# Mutating a minibinder against acetylxylan esterase

The starting design is a 64-residue minibinder that lays one strand along a strand of its target, acetylxylan esterase from Blautia luti, with a helix packed alongside. Every structure and outcome described here is computed rather than measured.

Target sequence: MTVAMLRENAQNWAIDPDKIAVADFSAEGNLAGQLSVYWKKEWLEKETGYSSEMMKPNIAILAYPMLDCVKASGRTAINAWVNRAMLGEDATEERLKKVSPLYQVNSDVPPTFIWHTTEDTFVPVENSLAYVMELQKNQIPYEVHIYQKGEHGFALGDERTDSMPNHSQVNEQGATWVKLSLGWMRQIGFMK

Starting design: MKFKRISDFFDPSFSRFDPFGEILEKEFSSSLALLLFFTDEDGNKFVYPFRKVDGKLEVYERKL

A model of the two together, with the target as the first chain:
Amino acid sequence: MTVAMLRENAQNWAIDPDKIAVADFSAEGNLAGQLSVYWKKEWLEKETGYSSEMMKPNIAILAYPMLDCVKASGRTAINAWVNRAMLGEDATEERLKKVSPLYQVNSDVPPTFIWHTTEDTFVPVENSLAYVMELQKNQIPYEVHIYQKGEHGFALGDERTDSMPNHSQVNEQGATWVKLSLGWMRQIGFMK
Amino acid sequence: MKFKRISDFFDPSFSRFDPFGEILEKEFSSSLALLLFFTDEDGNKFVYPFRKVDGKLEVYERKL
């Protein structure tokens, strides 16, 4: 819905309706990932009232994404359990797969930039590694960066780590993802 | 469905994207749009359209 509203307002907002990026830094389901795999589905057209083309993201940028609610571990196991409870009597493995972008990758997924760290204890790096393998199988253009160091959500200021709000000095390698994502956008022609 | 414009530096949600805001103002084309999805510590979900108007970054917010 939100992407379609941007397209409806493109002329009024002076934006190119064919150059819409979606990004997500969420540990509780990845909305950009879900939109990436579902934007062309007919049932989503019925639910939103927008055509598939109005909902299409042109690229996706996924930061330490939770993409697998079925095999969730660490803190994502708690979130996946909550999602199962919220789905009610339909909280089967098949329903969890439907809300997990990992199991829904198809040839219509947009070009994707994804990054993660191996030390993320909140969302295990397997979420990104498995997703990239599915992108590869479907011949989706992608770039992936896996860093060793970095806690989940370091851009959010993790207060649980005893008030270390500025990780820029500790995570110089992880911070490169911003420049790398912009370079990738230029390389694929999304921006100049 | 309305988006609320974020107009100052005192919005805690915008401050979480300060590294992006600085880079977007330097690098983003005026014709591009970025939709940033975010979930806060309390589980509230938001969407932030970013766009550049006359060389200045505009950010809007909608709670999902």

In the binder's second strand, Ala33, Leu35 and Phe37 form backbone hydrogen bonds with target Lys19, Ala21 and Ala23, while their side chains meet a largely hydrophobic surface. The binder's helix rests Phe20, Ile23 and Glu27 against target Trp177, Val178 and Leu182.

Each new design is made from, and compared with, the best so far, called the parent. Mutations are always in the binder.

## Ser31→Gly

Ser31, in the second strand, shares a backbone hydrogen bond with target Asp16. Removing its side chain is computed to be strongly favorable, and this design becomes the parent.

The bond persists, but the binder shifts: Phe17 meets target Phe25, Leu34 reaches target Ala23, and Thr39 adds a backbone hydrogen bond to target Ser26. Glycine's flexibility may let the strand settle more comfortably.

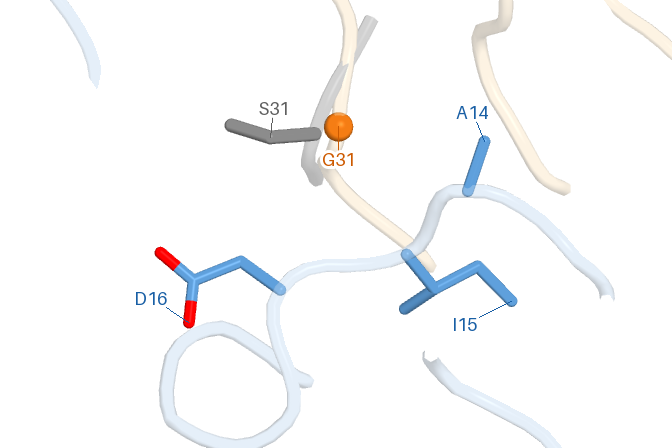
Ser31→Gly, with the old side chain in gray, the new residue in orange, and target Ala14, Ile15 and Asp16 in blue. The close-ups each come from a single predicted structure, whose polar contacts are dashed; the text goes by what most predictions agree on, which may be fewer bonds.

## Ser29→Trp/Leu35→Phe

Loop residue Ser29 hydrogen-bonds to the backbone of target Lys192, and Leu35 nestles among target Thr2, Val3, Leu6 and Val22. The pair is computed to be strongly unfavorable and is dropped.

No reliable binding pose emerges. Either aromatic ring could crowd its surroundings, but their effects cannot be separated.

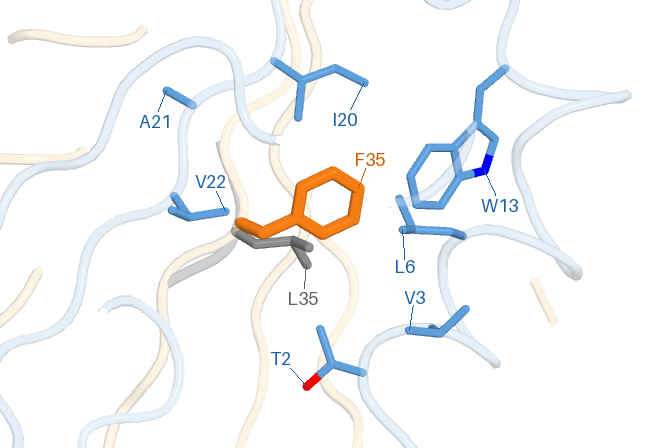
Leu35→Phe, with target residues including Thr2, Val3, Leu6 and Val22.

## Phe3→Ile/Glu27→Thr

Phe3, in the first strand, touches target Trp13. Glu27 leans on target Leu182 and forms a salt bridge with target Arg186. Together the mutations are computed to be highly unfavorable, so the parent stays.

The binder can no longer be placed with confidence. Threonine cannot form the salt bridge and isoleucine lacks an aromatic face; either loss might matter.

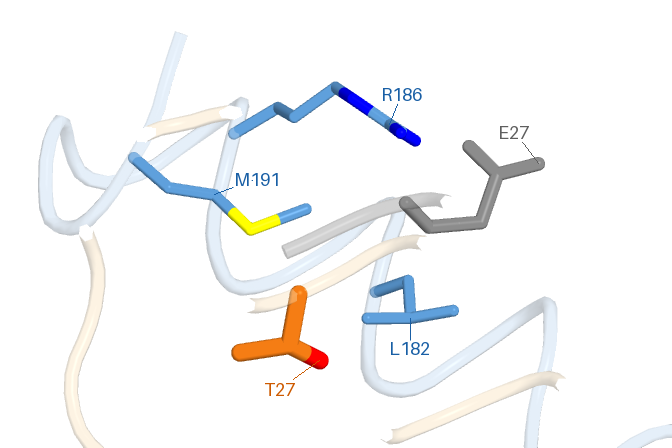
Glu27→Thr laid onto the parent's pose, with target Leu182, Arg186 and Met191.

## Ile23→Val

Ile23 projects from the helix onto target Val178. Trimming it by one carbon is computed to be strongly unfavorable, and isoleucine is retained.

Valine touches target Val178 and Leu182, but elsewhere Thr39 loses its backbone bond to target Ser26, and binder Tyr60 leaves target Trp13. The smaller side chain may seat the helix differently, at a cost to distant contacts.

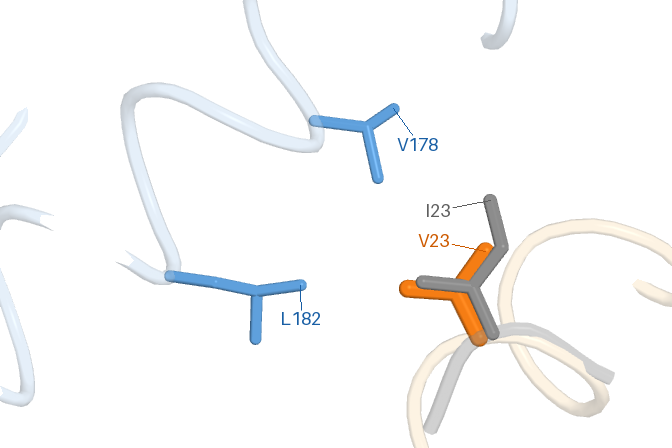
Ile23→Val, with target Val178 and Leu182.

## Ser29→Pro

Ser29 offers the loop a hydrogen bond to the backbone of target Lys192. Proline here is computed to be very unfavorable and is not kept.

The prediction yields no trustworthy arrangement of the complex. Proline lacks a hydroxyl and restricts the backbone, which may distort the loop leading into the paired strand.

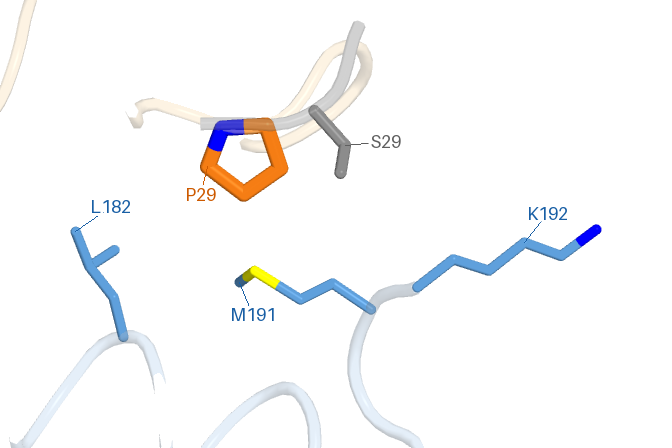
Ser29→Pro, with target Leu182, Met191 and Lys192.

## Glu27→Arg/Leu35→Lys

Glu27 pairs with target Arg186, while Leu35 occupies the patch around target Val3, Leu6 and Val22. This design is computed to be strongly unfavorable, leaving the parent unchanged.

Its placement on the target is uncertain. Arginine could repel target Arg186, and lysine would bring charge into a nonpolar patch, though neither effect is isolated.

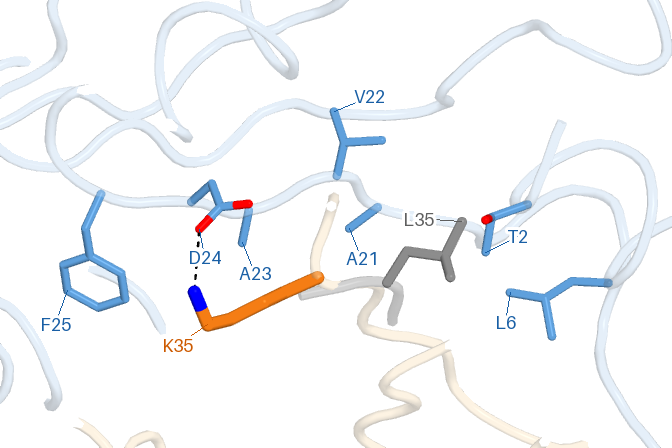
Leu35→Lys, with target residues including Thr2, Leu6 and Val22.

## Arg51→Met

From the third strand, Arg51 hydrogen-bonds to the backbone of target Trp13 and lies against target Ile15. The mutation is computed to be about neutral, so arginine stays.

Methionine keeps the Ile15 contact without the hydrogen bond, and other contacts come and go. That bond appears dispensable, or its loss is offset elsewhere.

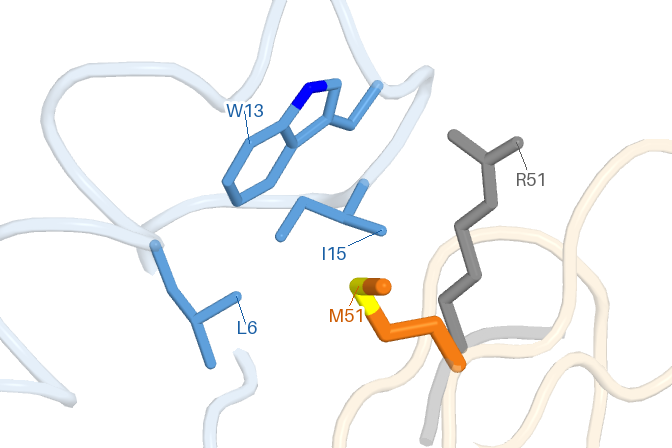
Arg51→Met, with target Leu6, Trp13 and Ile15.

## Phe37→Leu

Phe37 sits among target Val22, Asp24, Leu31 and Ala32, its backbone bonded to target Ala23 and Phe25. Leucine is computed to make little difference and is not adopted.

It loses target Val22 but preserves the position's other contacts, backbone bonds included. An aromatic ring therefore seems optional here.

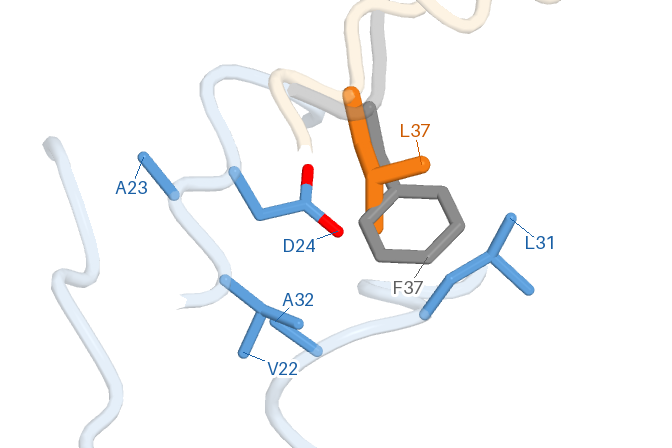
Phe37→Leu, with target Val22, Ala23, Asp24, Leu31 and Ala32.

## Phe37→Tyr

This mutation adds a hydroxyl to the same ring, which lies against target Val22, Asp24, Leu31 and Ala32. It is computed to be favorable and joins Gly31 in the parent.

Tyrosine keeps the backbone bonds and most of the packing, with no new hydrogen bond. Its hydroxyl might suit a partly exposed site, but the contacts do not explain the gain.

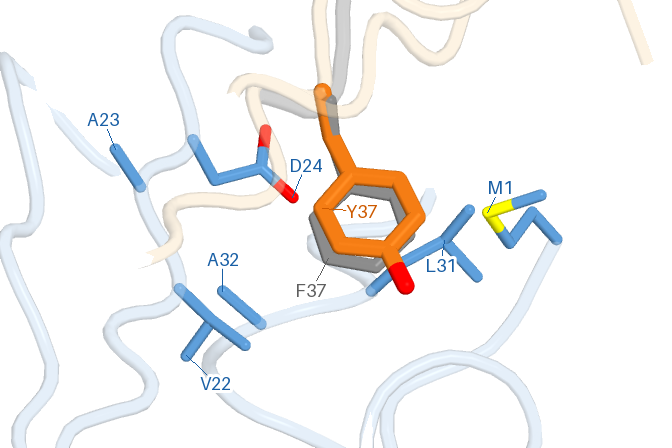
Phe37→Tyr, with target residues including Val22, Asp24 and Leu31.

## Phe17→Glu

Phe17, on the helix, rests against target Phe25. An acidic replacement is computed to be strongly unfavorable, and the design is set aside.

Glutamate finds no lasting partner. The binder shifts, separating Phe28 from target Met191, and Leu34 and Leu36 from target Ala23. The aromatic contact probably helps hold the binder's orientation.

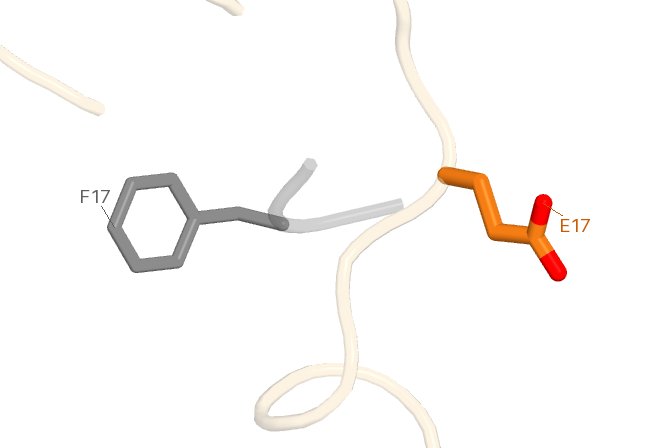
Phe17→Glu, with the parent laid onto the new pose and no target residue close enough to draw.

## Phe20→Met/Leu32→Ile

In the parent, helix residue Phe20 touches target Leu156, and strand residue Leu32 touches target Lys19, Phe190 and Met191. The combination is computed to be favorable, and both mutations carry forward.

Met20 keeps target Leu156, while Ile32 keeps target Phe190 and Met191. Among other rearrangements, binder Phe28 gains target Leu182. Methionine's flexibility or isoleucine's preference for strands could help, but neither can be credited alone.

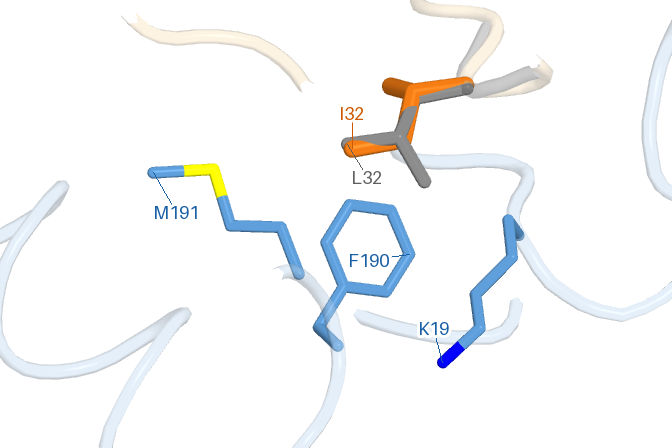
Leu32→Ile, with target Lys19, Phe190 and Met191.

## Thr39→Val

Thr39, in the second strand, engages target Ser26 through side-chain and backbone hydrogen bonds. Valine, similar in shape, is computed to be strongly unfavorable and is discarded.

Both bonds vanish, and valine lies against target Glu28 instead. Since the swap replaces a hydroxyl with a methyl group, polar anchoring of this end of the strand is likely important.

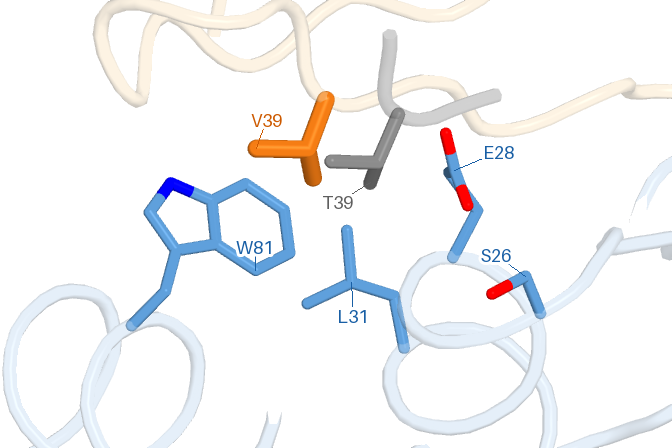
Thr39→Val, with target Ser26, Glu28, Leu31 and Trp81.

## Phe17→Ala

Here the Phe17 ring that meets target Phe25 is cut back to a methyl group. The change is computed to be highly unfavorable, so phenylalanine remains.

Alanine makes no stable contact with the target. Because it fares poorly just as glutamate does, the missing ring is a likelier common cause than added charge.

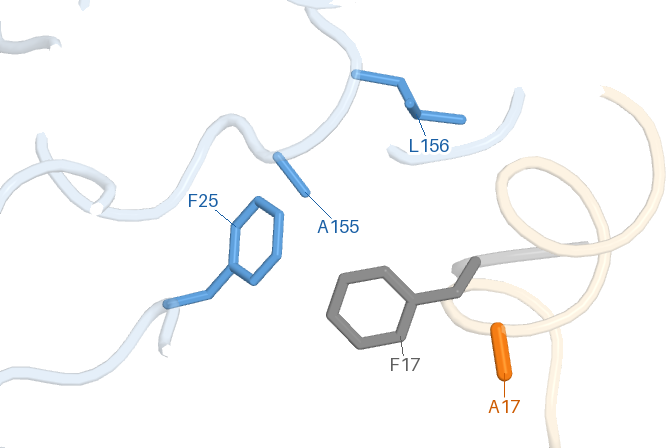
Phe17→Ala, with target Phe25, Ala155 and Leu156.

## Ser29→Pro in the current parent

Ser29 still bonds to the backbone of target Lys192 in a parent that now includes Met20, Ile32 and Tyr37. Proline is again computed to be strongly unfavorable and is left out.

This time a pose is available: proline touches target Met191, the hydrogen bond is gone, and binder Pro19 loses target Arg160 and Thr161. Serine's bond, or the loop shape it permits, seems to matter in both backgrounds.

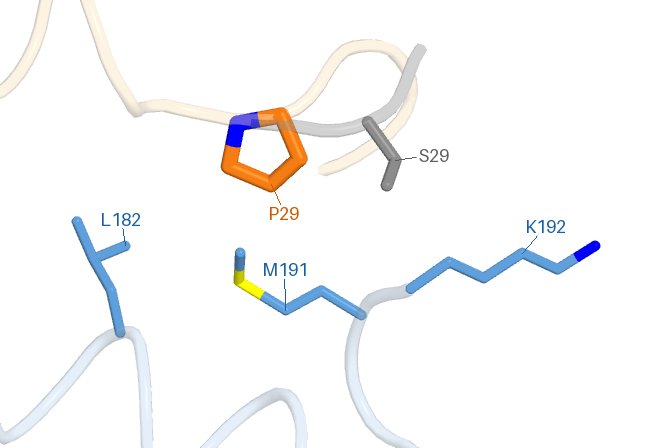
Ser29→Pro, shown with target Leu182, Met191 and Lys192.

## Thr39→Val/Pro49→Leu

Thr39 hydrogen-bonds to target Ser26, and Pro49, in the third strand, touches target Met1. Mutating both is computed to be unfavorable, and neither change is kept.

Val39 contacts target Ser26 without hydrogen bonding, while Leu49 reaches target Leu6 and Trp13. The setback is smaller than with Thr39→Val alone, suggesting that leucine's packing partly compensates.

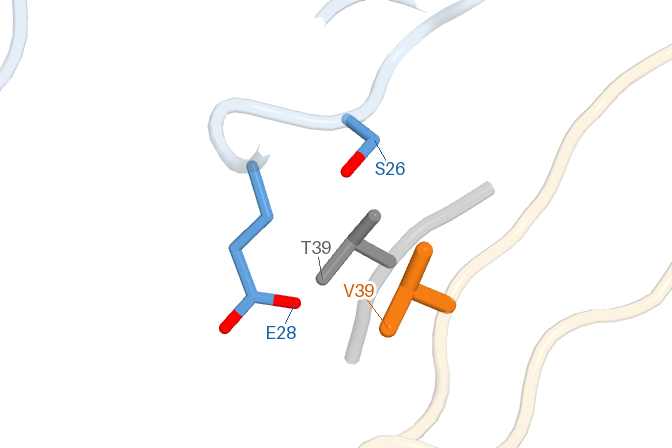
Thr39→Val, with target Ser26 and Glu28.

## Ile23→Arg

Ile23 provides the helix's contact with target Val178. Computed to be strongly unfavorable, the arginine design does not replace the parent.

Arginine spans target Val178 and Leu182, but Leu34 loses target Val22 and Leu35 loses target Met1. Taken with the valine result, this suggests that isoleucine's particular size and shape suit this nonpolar spot.

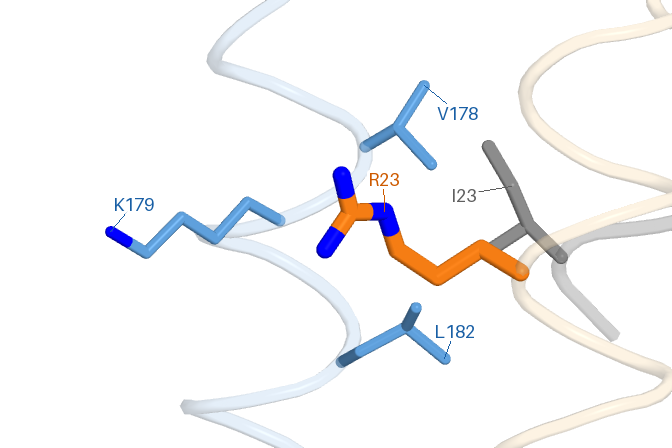
Ile23→Arg, with target Val178, Lys179 and Leu182.

## Gly21→Ala

Gly21 lies in the helix and has no persistent contact with the target. Adding a methyl group is computed to be favorable, giving a new parent.

Alanine has no such contact either, though neighboring Met20 gains target Trp177 and binder Arg16 loses its bond to target Gly153. Alanine favors helices more than glycine does, so the benefit may come from a steadier helix.

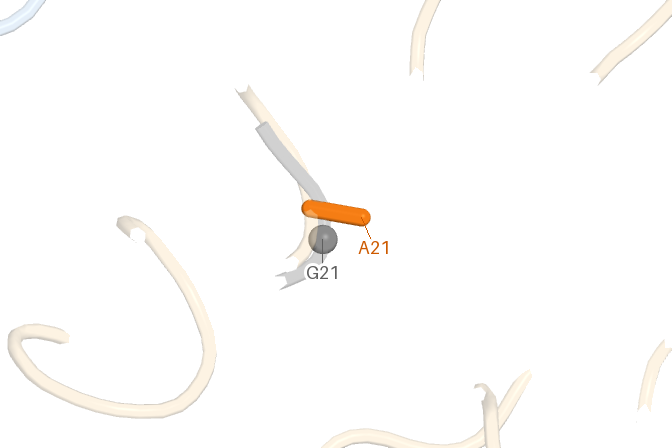
Gly21→Ala, with no target residue near enough to draw.

## Ser15→Asn

Ser15 is another helix residue without a regular partner on the target. Asparagine is computed to be strongly unfavorable, and the parent stands.

It only grazes target Arg160, while Phe17 loses target Phe25 and Leu34 loses target Val22. Asparagine may disturb the helix or its seating, an indirect effect that its own contact does not explain.

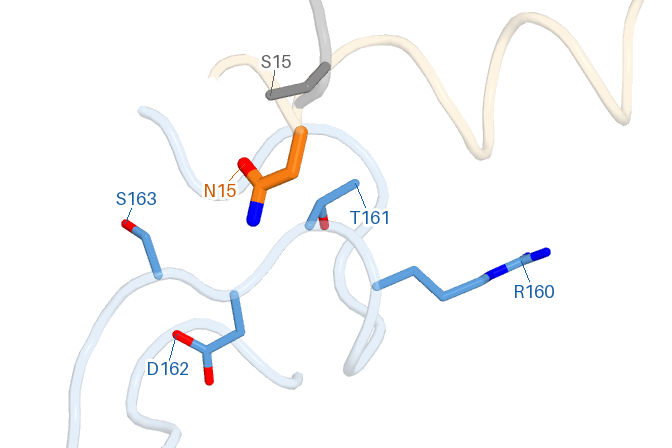
Ser15→Asn, with target Arg160, Thr161, Asp162 and Ser163.

## The resulting design

The best design carries Phe20→Met/Gly21→Ala/Ser31→Gly/Leu32→Ile/Phe37→Tyr. It is computed to be far more favorable than the start, and its interface is predicted with confidence.

Final sequence: MKFKRISDFFDPSFSRFDPMAEILEKEFSSGIALLLYFTDEDGNKFVYPFRKVDGKLEVYERKL

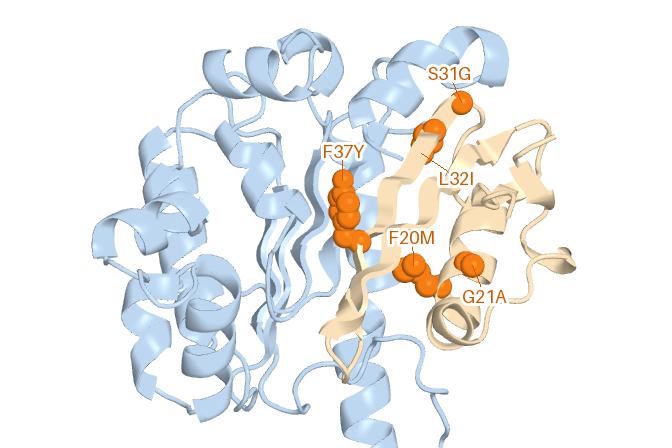
The final complex, with the target in pale blue, the binder in pale orange, and side chains that differ from the start as orange spheres.

## What this target wants from a binder

The predictions favor a strand that pairs with the target backbone from Lys19 to Phe25 through binder positions 33, 35 and 37. Along it, they favor glycine at 31, nonpolar side chains at 32 and 35, tyrosine at 37, and threonine at 39 to hydrogen-bond with target Ser26.

On the binder's helix, they favor an aromatic ring at 17 against target Phe25, isoleucine at 23 against target Val178, and alanine over glycine at 21. The best design also sets Met20 on target Trp177, pairs Glu27 with target Arg186, and bonds loop residue Ser29 to target Lys192.

The predictions argue against removing the ring at 17 or the hydroxyl at 39, and against valine or arginine at 23, proline at 29 and asparagine at 15. Replacing Glu27 or putting bulk or charge at 35 also looks risky, although that evidence comes only from paired mutations.